# Nanobody substitutions at the surface of a bacterial AMMECR1 domain

## The target and its site

The target was a bacterial AMMECR1 domain-containing protein, and the binder was a nanobody (VHH).

Target sequence: MSAGHPTVQIARETLERFYNDGVIHVPDIALPPDLPARAGAFVSLHKRDTDELRGCVGTVEPTQATLAEEIAMNALAAALRDPRFVPVHPSELPNLRIKVDVLSPPERVASLDDLDPRRYGVIVQQGLLRGLLLPDLPGVDDVETQVAIAMQKAGIRPGTPVDLYRFEVLRFSE

Starting nanobody: DVQLQESGGGLVQAGGSLRLSCAASGSTAGFFAWGWWRQAPGKEREFVARILGGRIPQLADSVKGRFTISIDSAENTLALQMNRLKPEDTAVYYCFAAAVRNYWGQGTQVTVSS

The two are predicted to dock like this:
Amino acid sequence: MSAGHPTVQIARETLERFYNDGVIHVPDIALPPDLPARAGAFVSLHKRDTDELRGCVGTVEPTQATLAEEIAMNALAAALRDPRFVPVHPSELPNLRIKVDVLSPPERVASLDDLDPRRYGVIVQQGLLRGLLLPDLPGVDDVETQVAIAMQKAGIRPGTPVDLYRFEVLRFSE
Amino acid sequence: DVQLQESGGGLVQAGGSLRLSCAASGSTAGFFAWGWWRQAPGKEREFVARILGGRIPQLADSVKGRFTISIDSAENTLALQMNRLKPEDTAVYYCFAAAVRNYWGQGTQVTVSS
């Protein structure tokens, strides 16, 4: 009996098939109809015993033909191509918990009043510099902090005027 | 997209060595895995060796200690050094990459005579 939402099942089975069989295979699992047919998605991997981040890769806008494919490819990238971490060894996979965030299309906002660090992710942009922070992150309790971190990730100096965008996520965890 | 071309196959006596090479025509930066599979006559294709995420080598139990896998980033090639070859290593060896999709080379014949 599956213990998780179809989004996390797709991520888990993609990784398990890849590590066991050595090939990419997107499982044929139906997604609920209330999810969009295509969307940006983030896949996060945490160690079950310590809750420590092990990998996180995602897309802001869809890059694949379907949401299932988006999740599958981002699951592989989170395990194998997150530059902050060495690739996940096959022996680690049972001790990882998977989270999937499905993103709404970003929309431009006029001011910090339109943001809420628990409800909305933020994108900041100055010219070619673009930074993103997901909503509802531990330790990110106010809008000023959320925007400041997104700016730092983009290499944008504090106090510089930026374009602001917000988005929502639907979050599913194992 | 990505094209994979094997080279270095041939005939060798048992106990000898061969070095297989696989050249990739495109960027390898997005590869989840790059490796080798083989298929002996009348048998299913089987895993030999791969490098996960450009860093972690894995080898099948049947070849551990005898084969070594490595990437030459400057040449954009994957190498399989095969030592102490046995007749049971005789097979067509296929280069394989998992990236935006699965890619297979055409294969190169390795024949180990007793």

On the target, the site comprised a largely hydrophobic helical surface (Phe18, Tyr19, Met73, Leu76, Ala77, Leu80 and Arg81), a loop from Asn20 to Ile24, and a stretch from Pro87 to Pro90. Numbering is sequential along each chain and follows no antibody scheme. All structures and outcomes were computed, and none was confirmed by experiment. Each trial altered the best nanobody so far, called the reference, and was compared with it.

## The rim of the interface

In trial 1, Gly30Leu + Arg55Glu was predicted to improve binding and became the reference. In CDR1, Gly30 had only grazed target Arg81, whereas leucine packed against it, plausibly using the aliphatic part of the arginine. Position 55 in CDR2 lay against target Pro87 both before and after the charge reversal. Neither substitution was tested alone.

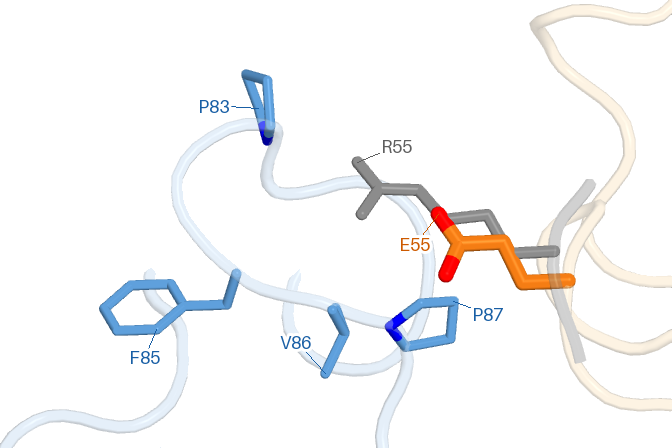
Arg55Glu near target Pro83, Phe85, Val86 and Pro87, with the old side chain gray, the new one orange and target residues blue. These views use one predicted model apiece and draw its polar contacts as dashes; the description keeps to bonds found in a majority of the models.

With Val100Thr in trial 2, computed binding went up, and the substitution was kept. Valine and threonine at this CDR3 position both just brushed target Met73, so the contacts did not explain the gain. A hydroxyl may suit a position that buries little against the target.

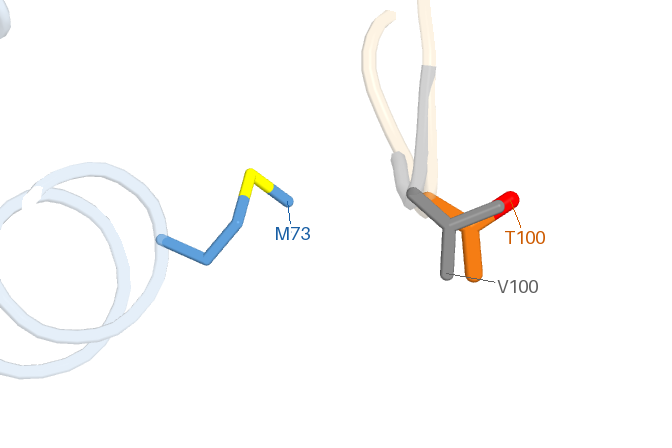
Val100Thr beside target Met73.

## Small side chains facing the target helices

Trial 3, Ala33Ile + Thr100Asn, gave a much poorer predicted binder and was discarded. Ala33 in CDR1 had rested on target Phe18, while Thr100 had been marginal to the interface. The variant could not be placed reliably on the target, so its contacts were unknown.

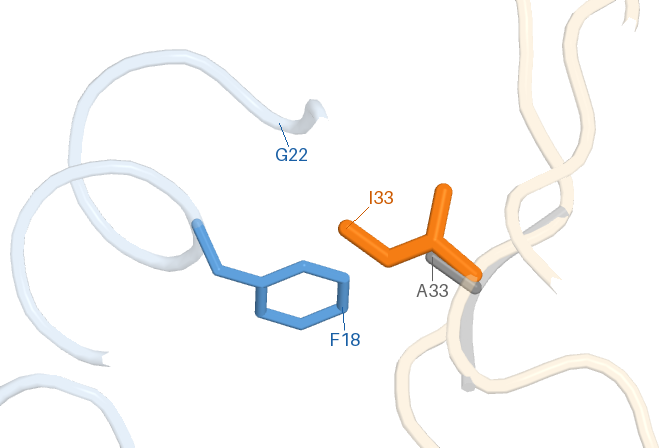
Ala33Ile with target Phe18 and Gly22.

Ala33Ile + Ala99Lys, in trial 4, was predicted to impair binding severely, again leaving the binding mode uncertain. Ala99 in CDR3 had only skimmed target Ile24 and Met73. The substitution shared with trial 3 suggested too little room for a branched side chain beside target Phe18, although Ala33Ile was never isolated.

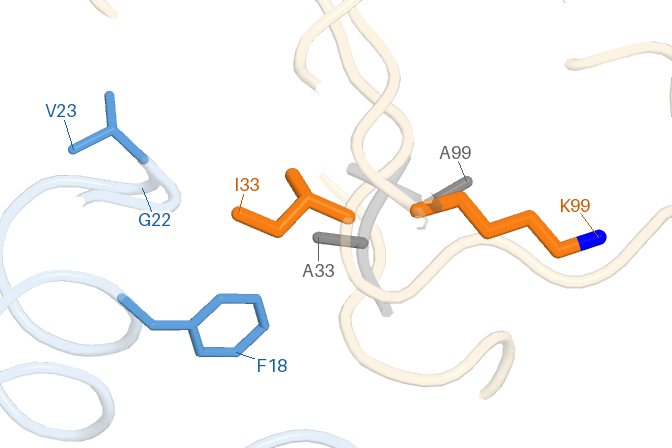
Ala33Ile + Ala99Lys with target Phe18, Gly22 and Val23.

Trial 5 combined Gly53Ile + Ile56Leu in CDR2, left computed binding about level, and was not adopted. Ile53 packed on target Leu80, which glycine had hardly reached, but Leu56 lost the hold of isoleucine on target Pro87 and His89. Binder Arg50 moved its hydrogen bonds from the target backbone at Phe18 and Tyr19 to Asn20 and Asp21, and binder Phe32 left target Met73. Gains and losses may have cancelled.

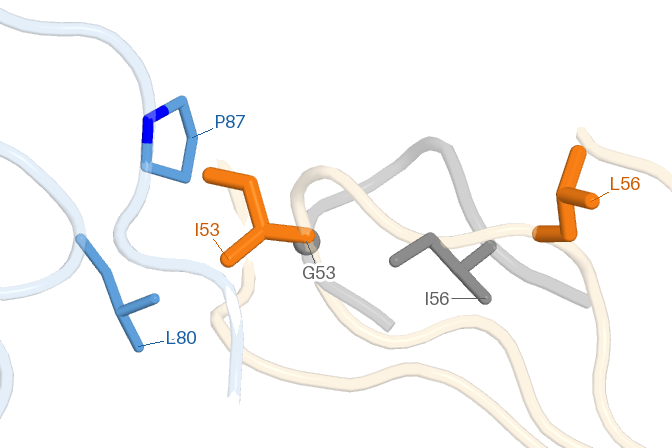
Gly53Ile + Ile56Leu with target Leu80 and Pro87, the old binder superposed on the new pose.

## The hydrophobic centre and adjoining target backbone

In trial 6, Phe32Leu + Asn102Gln was predicted to destabilize the complex greatly and was dropped. Phe32 in CDR1 had spanned target Phe18, Ile24, Met73, Leu76, Ala77, Leu80 and Arg81, and the smaller leucine missed Met73 and Ala77. Asn102 in CDR3 had packed on target Val23 and Ile24 and hydrogen-bonded to the Ile24 backbone. The longer glutamine lost that bond and made only glancing contact, while binder Phe96 came away from target Gly22 and Val23. Either substitution could have been responsible.

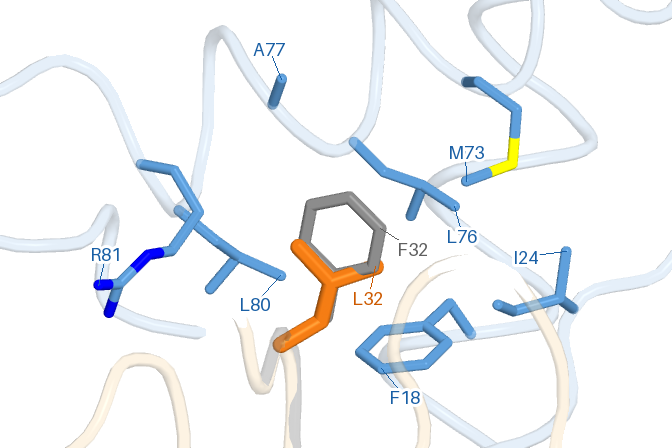
Phe32Leu among target Phe18, Ile24, Met73, Leu76, Ala77, Leu80 and Arg81.

Computed binding went down sharply with Ala98Pro + Asn102Lys in trial 7. Proline preserved the packing of alanine on target Phe18 and Ile24, though it could have strained CDR3. Lys102 scarcely reached target Ile24 and lacked the hydrogen bond, and binder Phe96 again lost its packing. The reference stood.

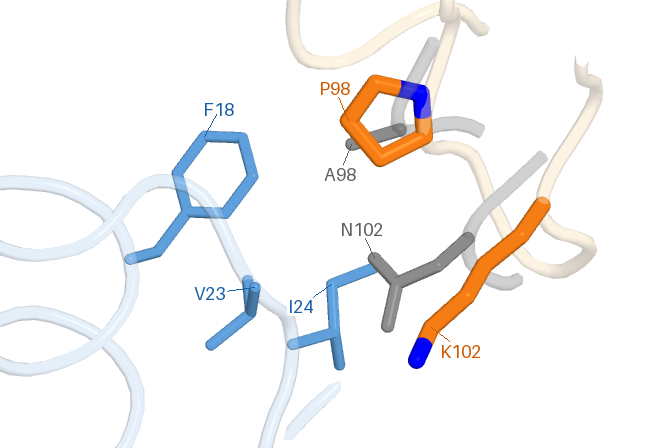
Ala98Pro + Asn102Lys with target Phe18, Val23 and Ile24.

Leu52Ile, in trial 8, made little difference to predicted binding and was not kept. This CDR2 side chain stayed on target Tyr19 and exchanged target Pro90 for Phe18. Binder Ala98 lost target Phe18, and binder Arg50 traded its backbone bond there for one to target Asp21. The patch apparently accommodated either isomer.

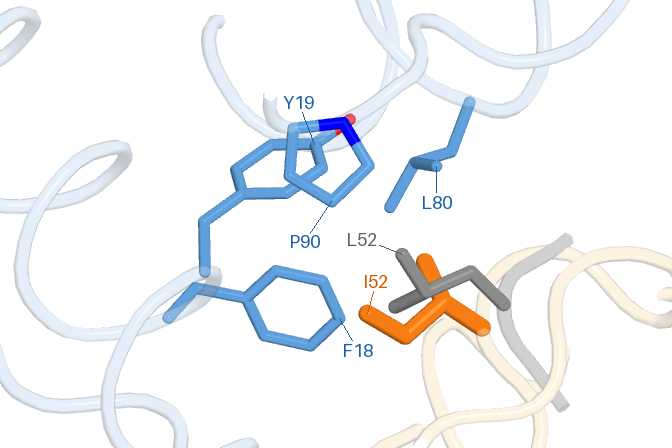
Leu52Ile with target Phe18, Tyr19, Leu80 and Pro90.

Trial 9, Arg50Tyr + Gly53Ile, yielded a far poorer predicted binder with no dependable pose, and was set aside. Because Ile53 had been tolerated in trial 5, suspicion fell mainly on Tyr50. A rigid phenol probably could not reproduce the hydrogen bonds that the flexible arginine had donated to the target backbone at Phe18 and Tyr19.

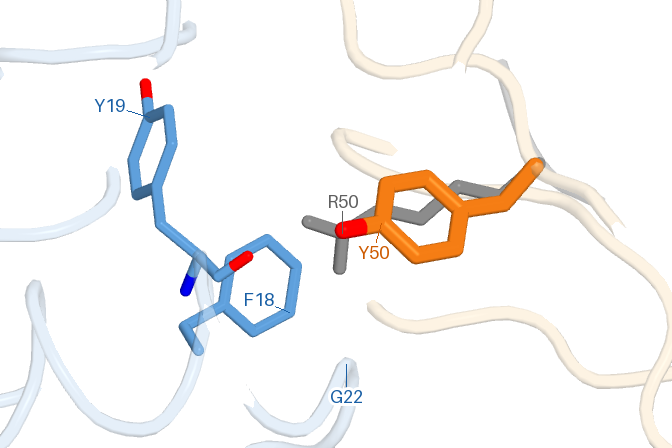
Arg50Tyr with target Phe18, Tyr19 and Gly22, the variant superposed on the earlier design's pose.

## Contacts with target Arg81 and Ile24

Leu30Gln + Asn102Asp was predicted to impair binding in trial 10 and was not retained. Gln30 kept a main-chain hydrogen bond to target Arg81 but gave up the packing of leucine. Asp102 was only loosely in touch with target Val23 and Ile24 and lost the backbone bond. Aspartate matches asparagine in size, but it lacks the amide donor and would bring a charge against hydrophobic residues.

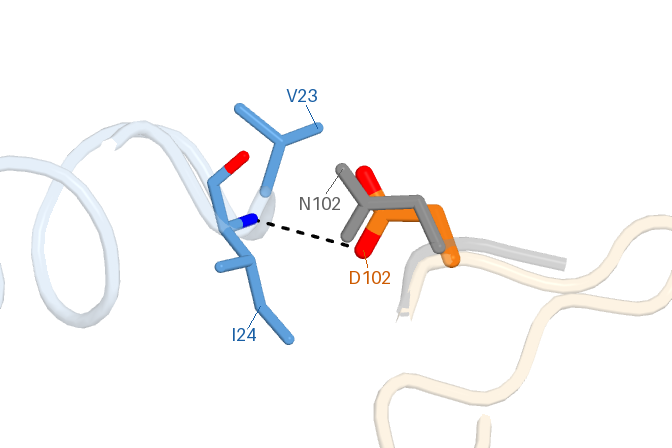
Asn102Asp beside target Val23 and Ile24.

In trial 11, Leu30Glu left computed binding essentially unchanged, so leucine stayed. Glutamate packed on target Arg81 and formed a salt bridge with it, but the main-chain hydrogen bond disappeared. That loss, or the cost of desolvating the charges, may have offset the new pairing.

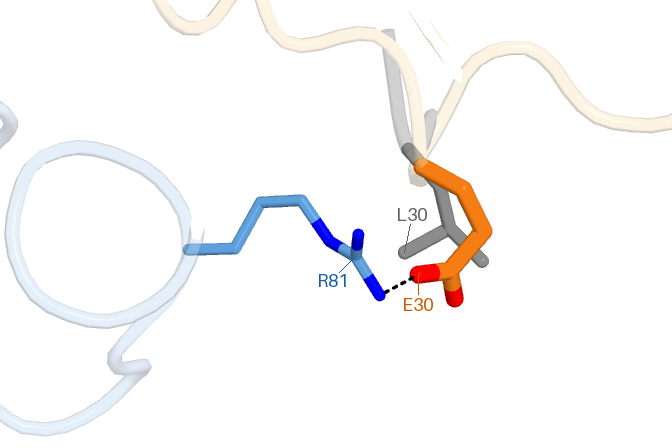
Leu30Glu beside target Arg81.

Trial 12, Asn102Met, was predicted to destabilize the complex substantially and was discarded. Methionine packed on target Ile24 but lost Val23 and the backbone hydrogen bond, and binder Phe96 left target Gly22 and Val23, as it had with glutamine and lysine. This single substitution showed that replacing Asn102 could alone cause a large predicted loss. Its short amide probably held CDR3 against the target loop.

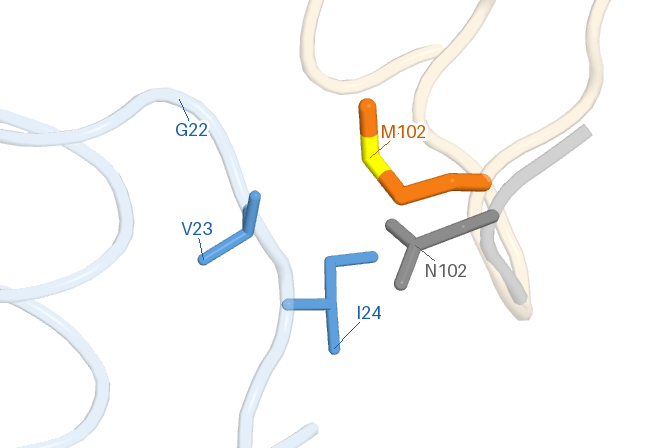
Asn102Met with target Gly22, Val23 and Ile24.

## The flanks around target Gly22 and Pro87

Ile56Phe + Phe96Trp gave a better predicted binder in trial 13 and became the reference. Phe56 retained target Pro87 and His89, whose rings are suitable partners for an aromatic face. At the base of CDR3, Trp96 kept target Val23 and reached Phe18 in place of Gly22. Binder framework residue Phe47 gained packing on target Asp21, and binder Arg50 gained a bond to the target Gly22 backbone. The larger rings may have fitted more closely, but their contributions could not be separated.

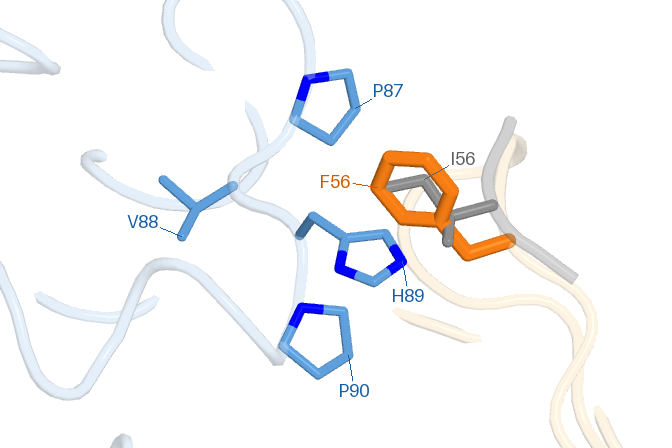
Ile56Phe with target Pro87, Val88, His89 and Pro90.

With Arg50His + Leu52Met in trial 14, computed binding went down steeply, and the reference was retained. The shorter histidine lay against target Asp21 without the hydrogen bonds of arginine to the target Phe18 and Gly22 backbone. Met52 kept target Phe18 and Tyr19 but lost Leu80 and Pro90. Binder Trp37, Phe47 and Trp96 also lost contacts. The result agreed with a need for Arg50, without isolating it.

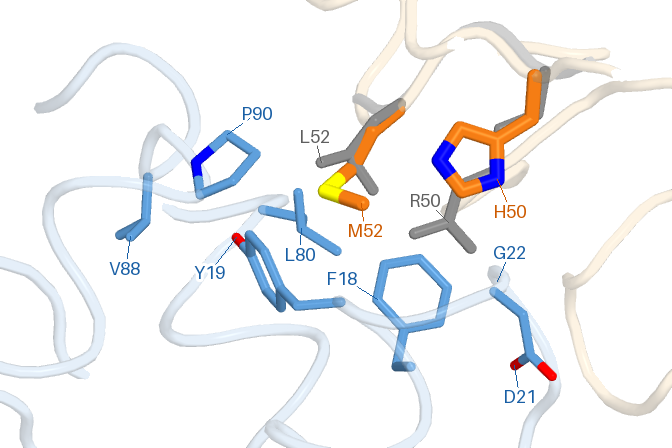
Arg50His + Leu52Met with target Phe18, Tyr19, Asp21, Gly22, Leu80, Val88 and Pro90.

In trial 15, Gly53Leu + Trp96Phe was predicted to impair binding heavily and was dropped. Leu53 added packing on target Leu80 and Pro87, while Phe96 retreated from target Phe18 to Gly22. Binder framework residues Trp37 and Phe47 lost target Gly22 and Asp21, respectively, and binder Arg50 shifted a bond from target Phe18 to Asp21. Earlier references had tolerated Phe96, so bulk at position 53 may have contributed by displacing CDR2.

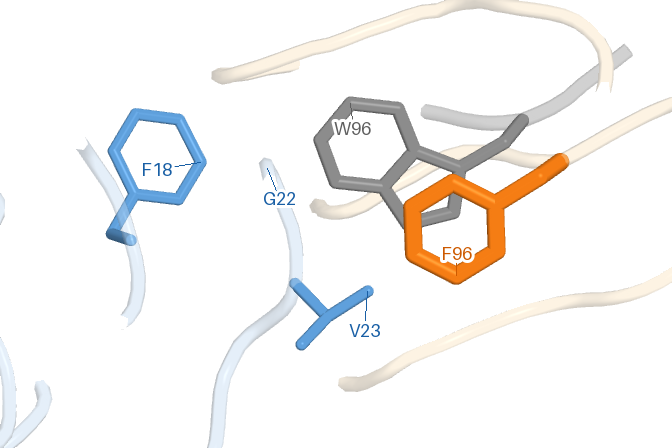
Trp96Phe with target Phe18, Gly22 and Val23.

Trial 16, Leu30Phe + Phe56Pro, produced a much poorer predicted binder and was not kept. It removed both the leucine on target Arg81 and the aromatic ring on target Pro87 and His89. Proline may have distorted CDR2, but no credible pose was available to assign a cause.

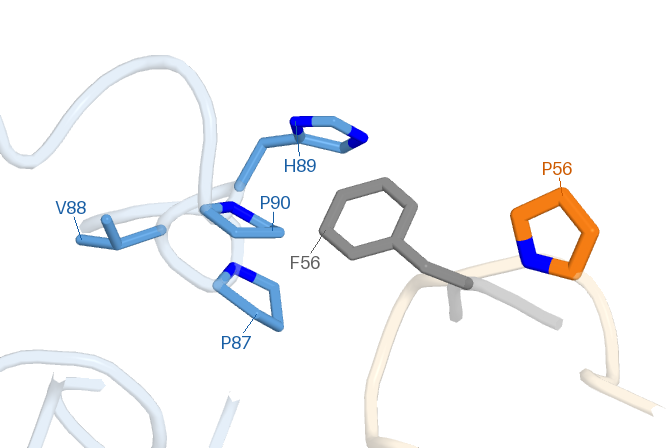
Phe56Pro with target Pro87, Val88, His89 and Pro90.

## The interface as a whole

The best design came from trial 13 and carried Gly30Leu + Arg55Glu + Ile56Phe + Phe96Trp + Val100Thr. It was a far better predicted binder than the starting nanobody, and its interface was modelled with confidence.

Final nanobody: DVQLQESGGGLVQAGGSLRLSCAASGSTALFFAWGWWRQAPGKEREFVARILGGEFPQLADSVKGRFTISIDSAENTLALQMNRLKPEDTAVYYCWAAATRNYWGQGTQVTVSS

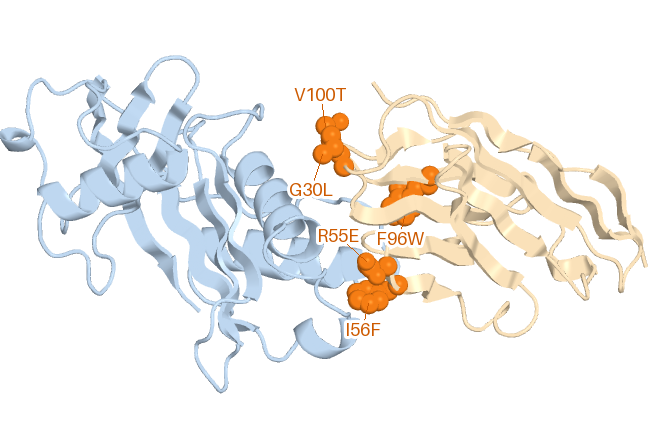
The final complex, with the target pale blue, the binder pale orange and side chains that differ from the start as orange spheres.

The predictions favored a hydrophobic centre flanked by hydrogen bonds to the target backbone. Binder Phe32 covered the helical surface from target Met73 to Arg81, while Ala33, Ala98 and Leu52 (or isoleucine) fitted around target Phe18. Binder Asn102 supplied a short amide to the target Ile24 backbone, the best-supported requirement, and Arg50 supplied a long donor to the target Phe18 and Gly22 backbone. Aromatic side chains at binder positions 56 and 96 were favored as a pair, facing target Pro87 and His89, and Phe18 and Val23, respectively. At the rim, leucine or glutamate at binder position 30 suited target Arg81, threonine was preferred to valine at 100, and Glu55 was favored together with Leu30.

The predictions argued most clearly against replacing binder Asn102. On evidence from paired substitutions only, they also disfavored replacing Arg50, shrinking Phe32, enlarging Ala33 and placing proline at 56 or 98. Added bulk at binder position 53 made new contacts but never accompanied a predicted gain.